# A nanobody at the strands of a halobacterial output domain

The starting design was a nanobody lying against the strands of its target, a halobacterial output domain-containing protein from Halobacteriales. All structures and binding effects here were computed, and only experiments could confirm them. Residues are numbered sequentially along each chain, not by an antibody scheme.

Target sequence: MRRRVTDGGNSVDPTDRTAVRDHLERFSGSGTVTETDDGTLRADFSGRTHVAVAPDGTLDTGMPLHSFAGTPERLVFDHDSGELRAELDGESVYVFRRP

Starting nanobody: QVQLVESGGGLVQAGGSLKVSCAASGRTFDDLMAAWFRQAPGKEREFVSGIIRLGIIMYADSVKGRFTISRDNTKNTVSLQMDSLKPEDTAVYYCAAREKLSPYWERAEIYDYWGQGTQVTVSS

The two are predicted to dock like this:
């Protein structure tokens, strides 16, 4: 049976705090997500690599080779491949690959 | 047809600052994926920073914290404020743009339009 890649099922409104927390914890590991005083949800992977999502949906990432920041329309978590995609106008504009 | 013109390059001492700008004609930067690349003699062209609408920005790690990219929609320009300059920042800086969004910001081959470049020289 061919696996159907139909959703967006791992596609999250970045302002949906419950969905972001749930997916980010699954993506980075249970108990690894912290919340700052302003409500930003943050996952650290190696001390130099992070993903953070602010309450207004702003994505901020740091990687050894680059940093990315901005407010995408959707966050798409592919837990099997370890990819987090930011989307704007239905197009991928950034891919974070879990180390 | 989009035309890009860089300005603001020059000679600056290490530790100094310089601002380069890229003016576009034909299209607004609000509709473009824009980037700065640089190329030092004997090296490959490398990504420096990029910007698209809604404040979405990427920086190469080598310039993070020292360079700031910005867009001025009134002037239809994209600028790169370069602080804490080092001799290794010496390069020709190129403005590049693409009409379609892409996750491949750092790949020079995806950009459709290029300026002629502006020389930045950082002396010790």
């Amino acid at each position: 049976m061919r696996r159907r890649v139909t959703d967006g099922g791992n596609s999250v409104d970045p302002t949906d705090r419950t969905a972001v927390r749930d997916h980010l914890e699954r993506f980075s590991g249970s108990g690894t997500v912290t919340e700052t005083d302003d409500g930003t949800l943050r996952a650290d992977f190696s001390g130099r690599t992070h993903v953070a999502v602010a309450p207004d949906g702003t994505l901020d990432t740091g990687m050894p080779l680059h940093s990315f920041a901005g407010t995408p329309e959707r966050l798409v978590f592919d837990h099997d491949s370890g990819e987090l995609r930011a989307e704007l106008d239905g197009e991928s504009v950034y891919v974070f690959r879990r180390p | 047809q989009v035309q890009l013109v860089e300005s603001g390059g020059g000679l600056v001492q290490a530790g100094g600052s310089l601002k380069v700008s890229c003016a576009a004609s034909g299209r607004t930067f609000d509709d473009l994926m824009a980037a700065w690349f640089r190329q030092a003699p004997g090296k490959e062209r490398e990504f420096v920073s990029g910007i698209i609408r809604l404040g979405i920005i990427m920086y190469a790690d080598s310039v993070k914290g020292r360079f700031t990219i910005s867009r001025d929609n009134t002037k239809n320009t994209v600028s790169l404020q370069m602080d804490s300059l080092k001799p290794e920042d010496t390069a020709v800086y190129y403005c590049a743009a693409r009409e379609k969004l892409s996750p491949y910001w750092e790949r020079a081959e995806i950009y459709d339009y290029w300026g002629q470049g502006t020389q930045v020289t950082v002396s010790s």

The binder's CDR2 loop ran alongside one target strand, with backbone hydrogen bonds from I57 to target A69 and from Y59 to target S67. Framework residue D61 continued this pairing at target L65. Binder M58 rested on target H66, F68 and Y94, while binder R53 formed a salt bridge with target D89. CDR3 covered the target strand from S92 to V95.

## CDR2 and CDR3 on the hydrophobic face

Trial 1 combined I56R in CDR2 with L101R in CDR3. I56 had lain against target F68 and G70, and L101 against target L88 and V93. The variant was predicted to bind far worse than the starting design, and no reliable pose emerged. Placing charges on these nonpolar surfaces was probably costly, though either mutation could have been responsible.

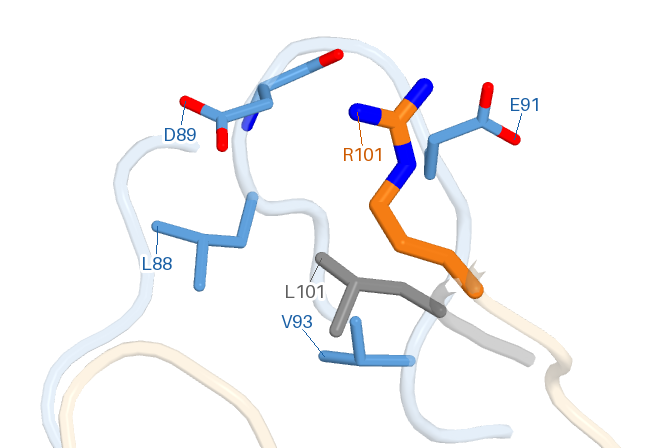
L101R near target L88, D89, E91 and V93, with the variant overlaid on the earlier pose (old side chain gray, new one orange, target residues blue). In every panel, a dashed line is a polar contact in that particular model; some don't hold up in repeat predictions, and the text doesn't count them.

Trial 2 paired L54I in CDR2 with W105E in CDR3. L54 had only grazed target T71 and L88, whereas W105 had rested on target F68 and hydrogen-bonded to the backbone of target V93. Predicted binding was far worse, with no dependable placement of the binder. W105E was the likelier cause, since glutamate offers neither an aromatic surface nor a hydrogen-bond donor, but it was not tested alone.

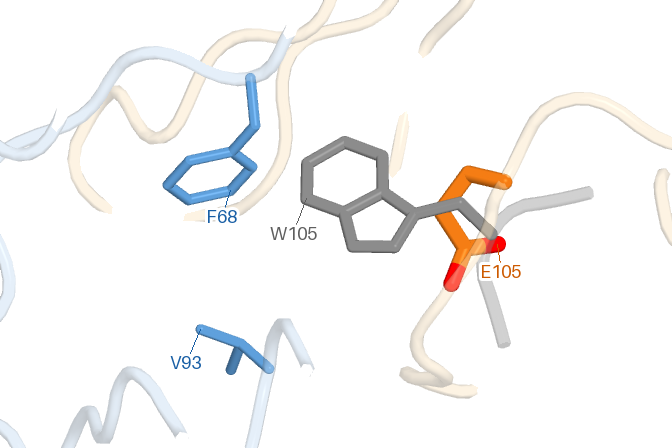
W105E beside target F68 and V93.

Trial 3 made the single mutation I57T, at the CDR2 residue whose backbone paired with target A69. This design was predicted to bind worse. Threonine kept the hydrogen bond, so the contacts did not explain the decline. A hydroxyl may suit this position less well than a wholly nonpolar side chain.

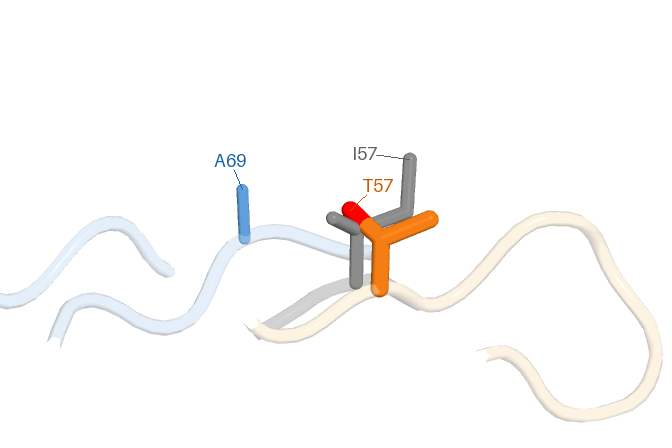
I57T next to target A69.

In trial 4, I56K and L101N replaced the isoleucine on target F68 and G70 and the leucine on target L88 and V93. The pair was predicted to bind far worse, and its pose was uncertain. As in trial 1, the likely problem was that polar groups must shed water to sit on a hydrophobic patch, which offers little in return.

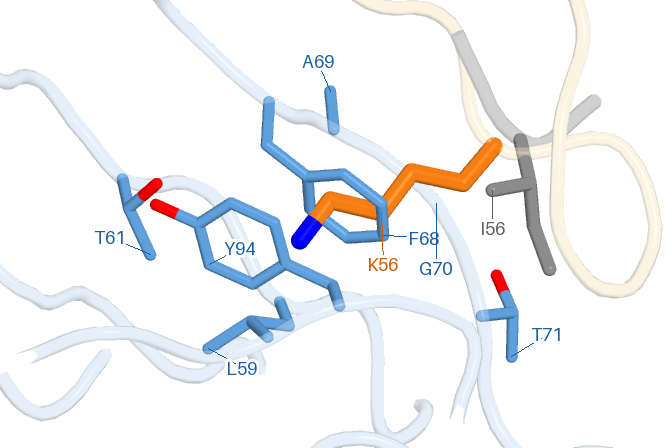
I56K near target F68, A69, G70, T71 and Y94, with the variant overlaid on the earlier pose.

Trial 5 introduced I52W in CDR2, where isoleucine had touched target V93. Far worse binding was predicted, again without a trustworthy pose. Tryptophan is hydrophobic too, so the trouble was probably the bulk of its rigid rings.

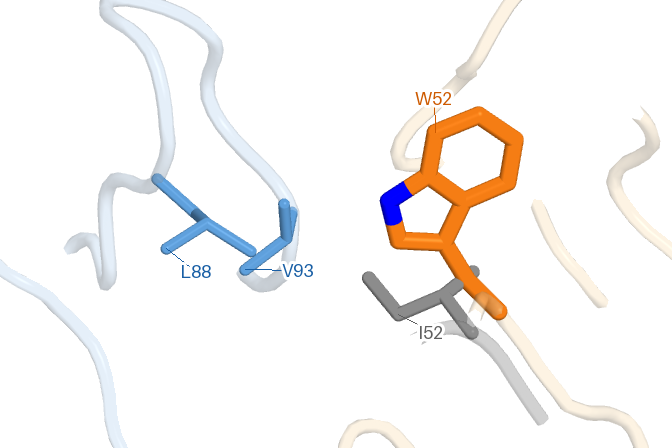
I52W with target L88 and V93.

Trial 6 tested I56L, at the position resting on target F68 and G70. It was predicted to bind better and became the best design so far. Leucine kept those contacts and also reached target T71 and L88. It has the same atoms as isoleucine but branches farther from the backbone, which probably let it fit this surface more fully.

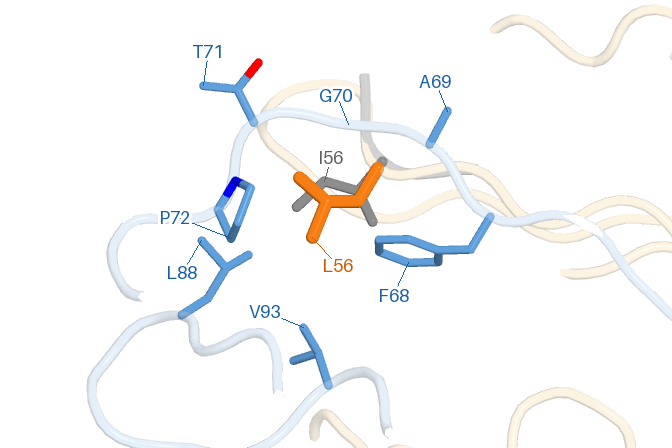
I56L among target F68, G70, T71, P72, L88 and V93.

## The paired strand and the CDR2 turn

Trial 7 added Y59G to the I56L design. Y59 had paired with target S67 through its backbone. The prediction was for worse binding. The hydrogen bond survived and binder F47 gained contact with target H66, but binder K64 lost contact with target S67. Glycine's flexibility may have made the paired strand harder to hold in shape.

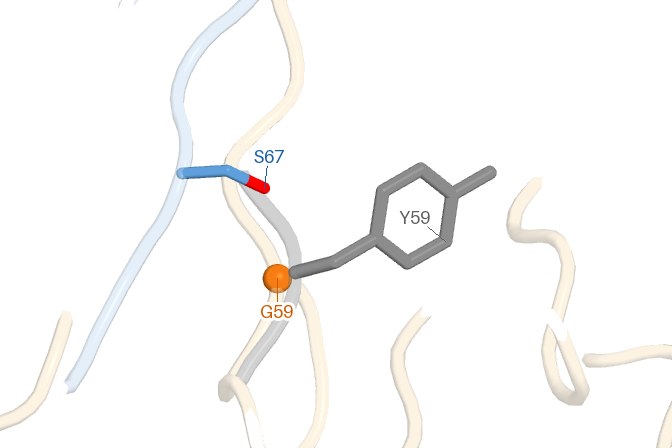
Y59G opposite target S67.

Trial 8 combined G55I in CDR2 with S102L in CDR3. G55 had brushed target A69 and G70, and S102 had been just as marginal at target S92 and V93. Predicted binding was about the same, so neither mutation was kept. I55 made a backbone hydrogen bond with target T71 and touched target L88, and binder L56 reached target V93, while L102 stayed peripheral. Extra contacts evidently did not guarantee a better prediction.

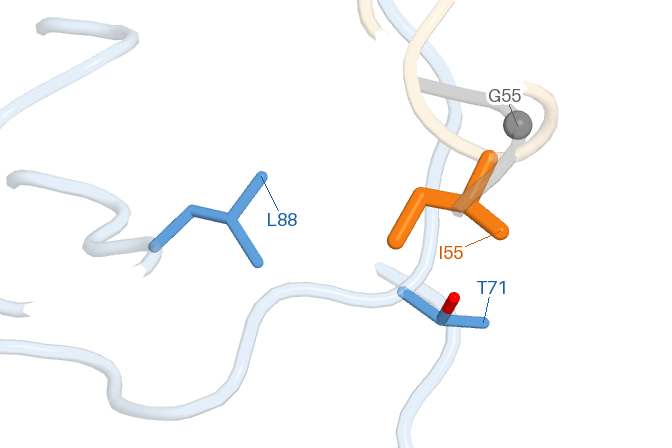
G55I near target T71 and L88.

Trial 9 brought together G55Q and I57V. The glycine had skimmed target A69 and G70, and the isoleucine had paired with the backbone of target A69. The variant was predicted to bind better, and both mutations joined I56L in the best design so far. V57 kept the hydrogen bond and now also nestled against target A69, binder L56 reached target V93, and Q55 touched the target only lightly. The smaller valine may have let the strands settle closer, although its effect could not be separated from the glutamine's.

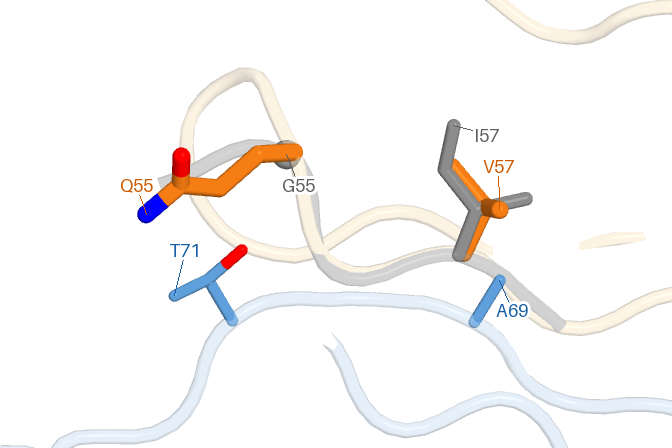
I57V and G55Q beside target A69 and T71.

## Both loops around target V93 and Y94

Trial 10 made Y59T and P103A. Y59 had hydrogen-bonded to target S67, and P103 in CDR3 had lain along target S92, V93, Y94 and V95. The variant was predicted to bind about as well as the trial 9 design, which stayed in place. T59 preserved the strand pairing. A103 lost target V95 but stayed on V93 and Y94 and formed a backbone hydrogen bond with S92. Unlike proline, alanine has a backbone NH to donate, which may have offset the lost packing.

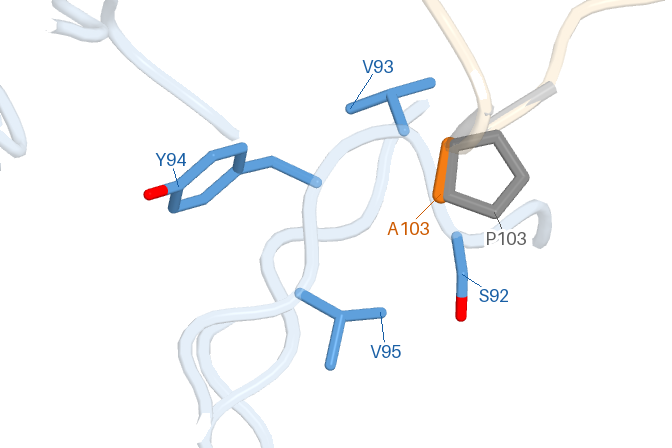
P103A along target S92, V93, Y94 and V95.

Trial 11 changed CDR3 with L101I and P103D. The leucine had touched target L88 and V93, and the proline target S92 through V95. There was little change in predicted binding, and the pair was not retained. I101 held only target V93, while D103 gave up target V95 but hydrogen-bonded to target S92. The charge may have been tolerated because this position had a polar partner within reach.

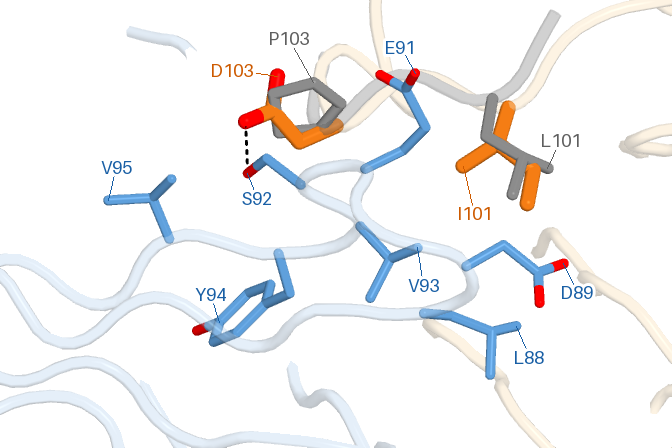
P103D and L101I near target L88 and the stretch from E91 to V95.

Trial 12 combined I52F with the reversion V57I. I52 had contacted target V93, and V57 had both paired with and rested on target A69. This variant was predicted to bind worse than the best design so far. F52 touched target L88 instead of V93, and I57 kept only its backbone hydrogen bond, though binder L101 gained target E91. The result fitted both a poor fit for rings at 52 and a preference for valine at 57, without distinguishing them.

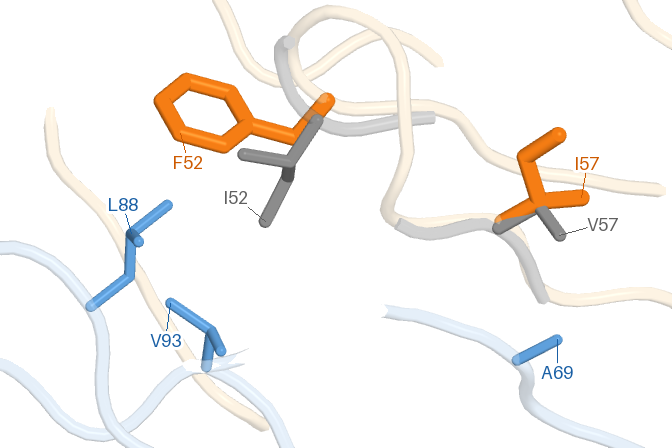
V57I and I52F with target A69, L88 and V93.

Trial 13 tested Y59F, removing the hydroxyl from the residue paired with target S67. Predicted binding was essentially unchanged, and tyrosine stayed. The backbone hydrogen bond persisted, suggesting that the hydroxyl contributed little.

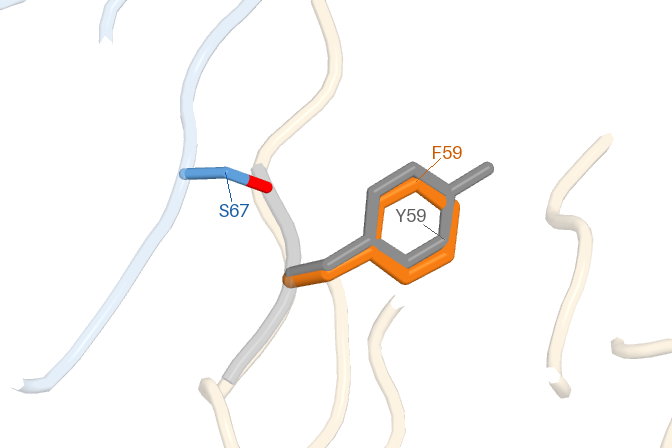
Y59F across from target S67.

Trial 14 made W105F alone. Tryptophan had rested on target F68 and donated a hydrogen bond to the backbone of target V93. The design was predicted to bind far worse. Phenylalanine made neither interaction and instead lay on target H66 and Y94, which binder M58 no longer touched. Binder L56 also lost target V93, while L101 gained target E91. Aromatic character was apparently insufficient: the indole's size and its NH probably both helped organize this region.

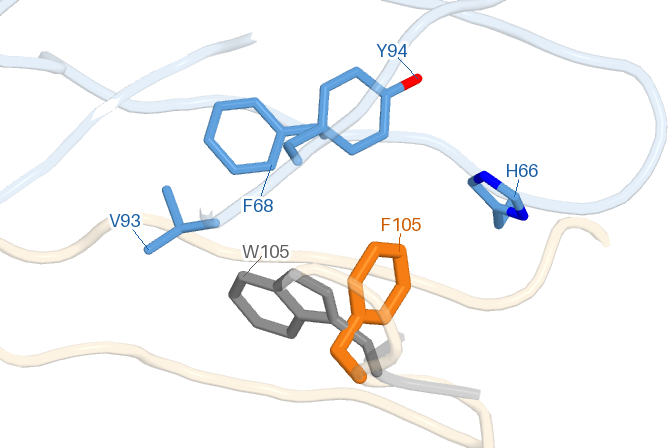
W105F among target H66, F68, V93 and Y94.

## Around target T71 and L88

Trial 15 introduced L101Y, where leucine had covered target L88 and V93. The variant was predicted to bind much as before and was not adopted. Tyrosine kept both contacts, although binder P103 lost target V93. This site seemed to have room for a ring without rewarding it.

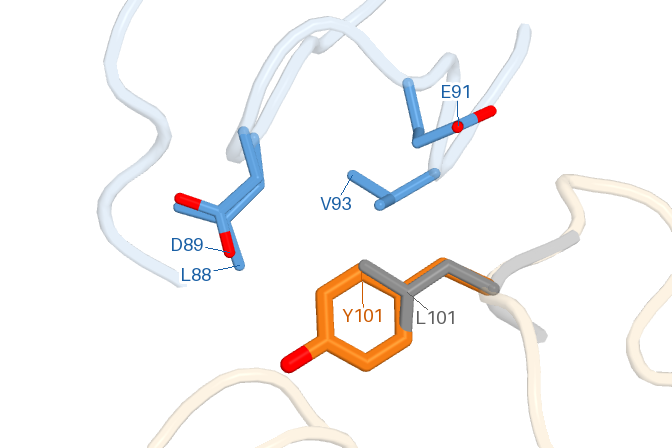
L101Y near target L88, D89, E91 and V93.

Trial 16 paired Q55I with K100H in CDR3. Q55 had lightly touched target A69, G70 and T71, and K100 had grazed target E91. No real change in binding was predicted, so the trial 9 design remained. I55 formed a backbone hydrogen bond with target T71 and binder L56 also met that residue, while H100 had no stable contact. As in trial 8, this bond came with no net gain, for reasons the contacts did not reveal.

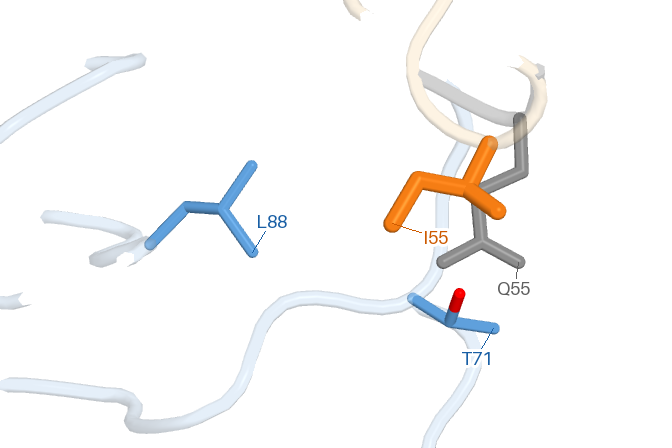
Q55I beside target T71 and L88.

Trial 17 combined I52M and L54R in CDR2. I52 had rested on target V93, and L54 had made no consistent contact in the best design so far. The pair was predicted to bind better and was carried forward. M52 stayed on target V93. R54 hydrogen-bonded with target T71, including backbone to backbone, and lay against target T71, E73 and L88. Binder L56 gained target T71 and P72, while P103 lost target V95. Arginine's long chain and positive charge plausibly suited a nonpolar edge beside acidic E73, though no salt bridge was seen. Flexible methionine may also have helped the loop settle, and neither mutation was tested alone.

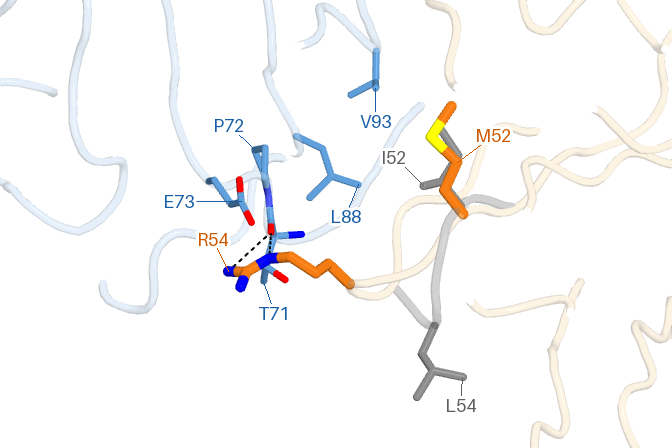
L54R and I52M near target T71, P72, E73, L88 and V93, with the old binder overlaid on the new pose.

Trial 18 made Y59N and L101F. Y59 had paired with target S67, and L101 had touched target L88 and V93. The variant was predicted to bind about as well as the trial 17 design and did not replace it. Both new residues preserved those interactions, and binder M52 gained target L88. Binder K64 lost target S67, as it had with Y59G, so that loss alone was unlikely to explain the glycine result.

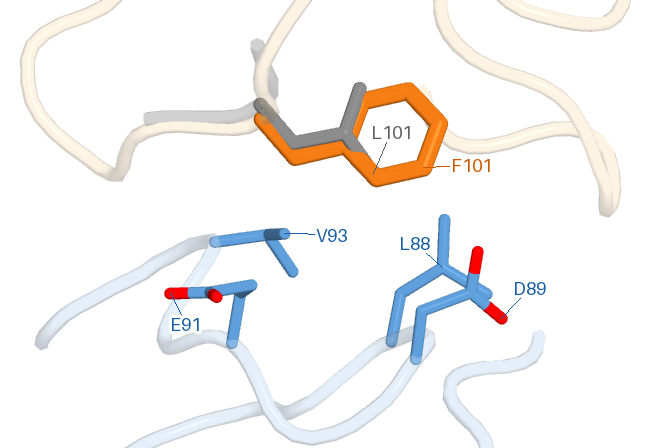
L101F near target L88, D89, E91 and V93.

## The interface as a whole

The overall best design came from trial 17 and carried I52M, L54R, G55Q, I56L and I57V. It was predicted to bind far better than the starting design, with a confidently modelled interface.

Final nanobody: QVQLVESGGGLVQAGGSLKVSCAASGRTFDDLMAAWFRQAPGKEREFVSGIMRRQLVMYADSVKGRFTISRDNTKNTVSLQMDSLKPEDTAVYYCAAREKLSPYWERAEIYDYWGQGTQVTVSS

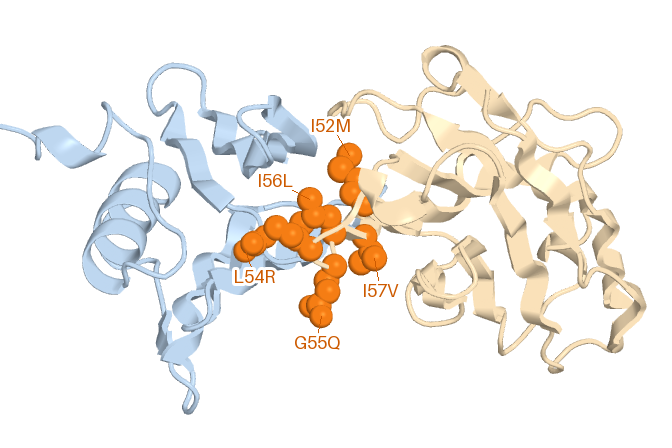
The whole final complex, with the target pale blue, the binder pale orange and the side chains that differ from the start as orange spheres.

For this target, the predictions favor a binder that pairs its backbone with target L65, S67, A69 and T71 while covering the hydrophobic surface around target F68, L88 and V93. The clearest side-chain preferences are leucine at binder position 56 and tryptophan at 105, where even phenylalanine falls far short. Position 57 appears to want a small nonpolar residue such as valine, and 52 an aliphatic one or methionine. Arginine at 54, alongside M52, is favored for reaching target T71 and E73. Binder R53, M58 and D61 also carry contacts but were never varied.

There is more freedom at binder positions 55, 59 and 103, and 101 accepts several hydrophobic shapes. The predictions argue against aromatic bulk at 52, threonine at 57, glycine at 59, replacing W105, and making 56 and 101 charged or polar together.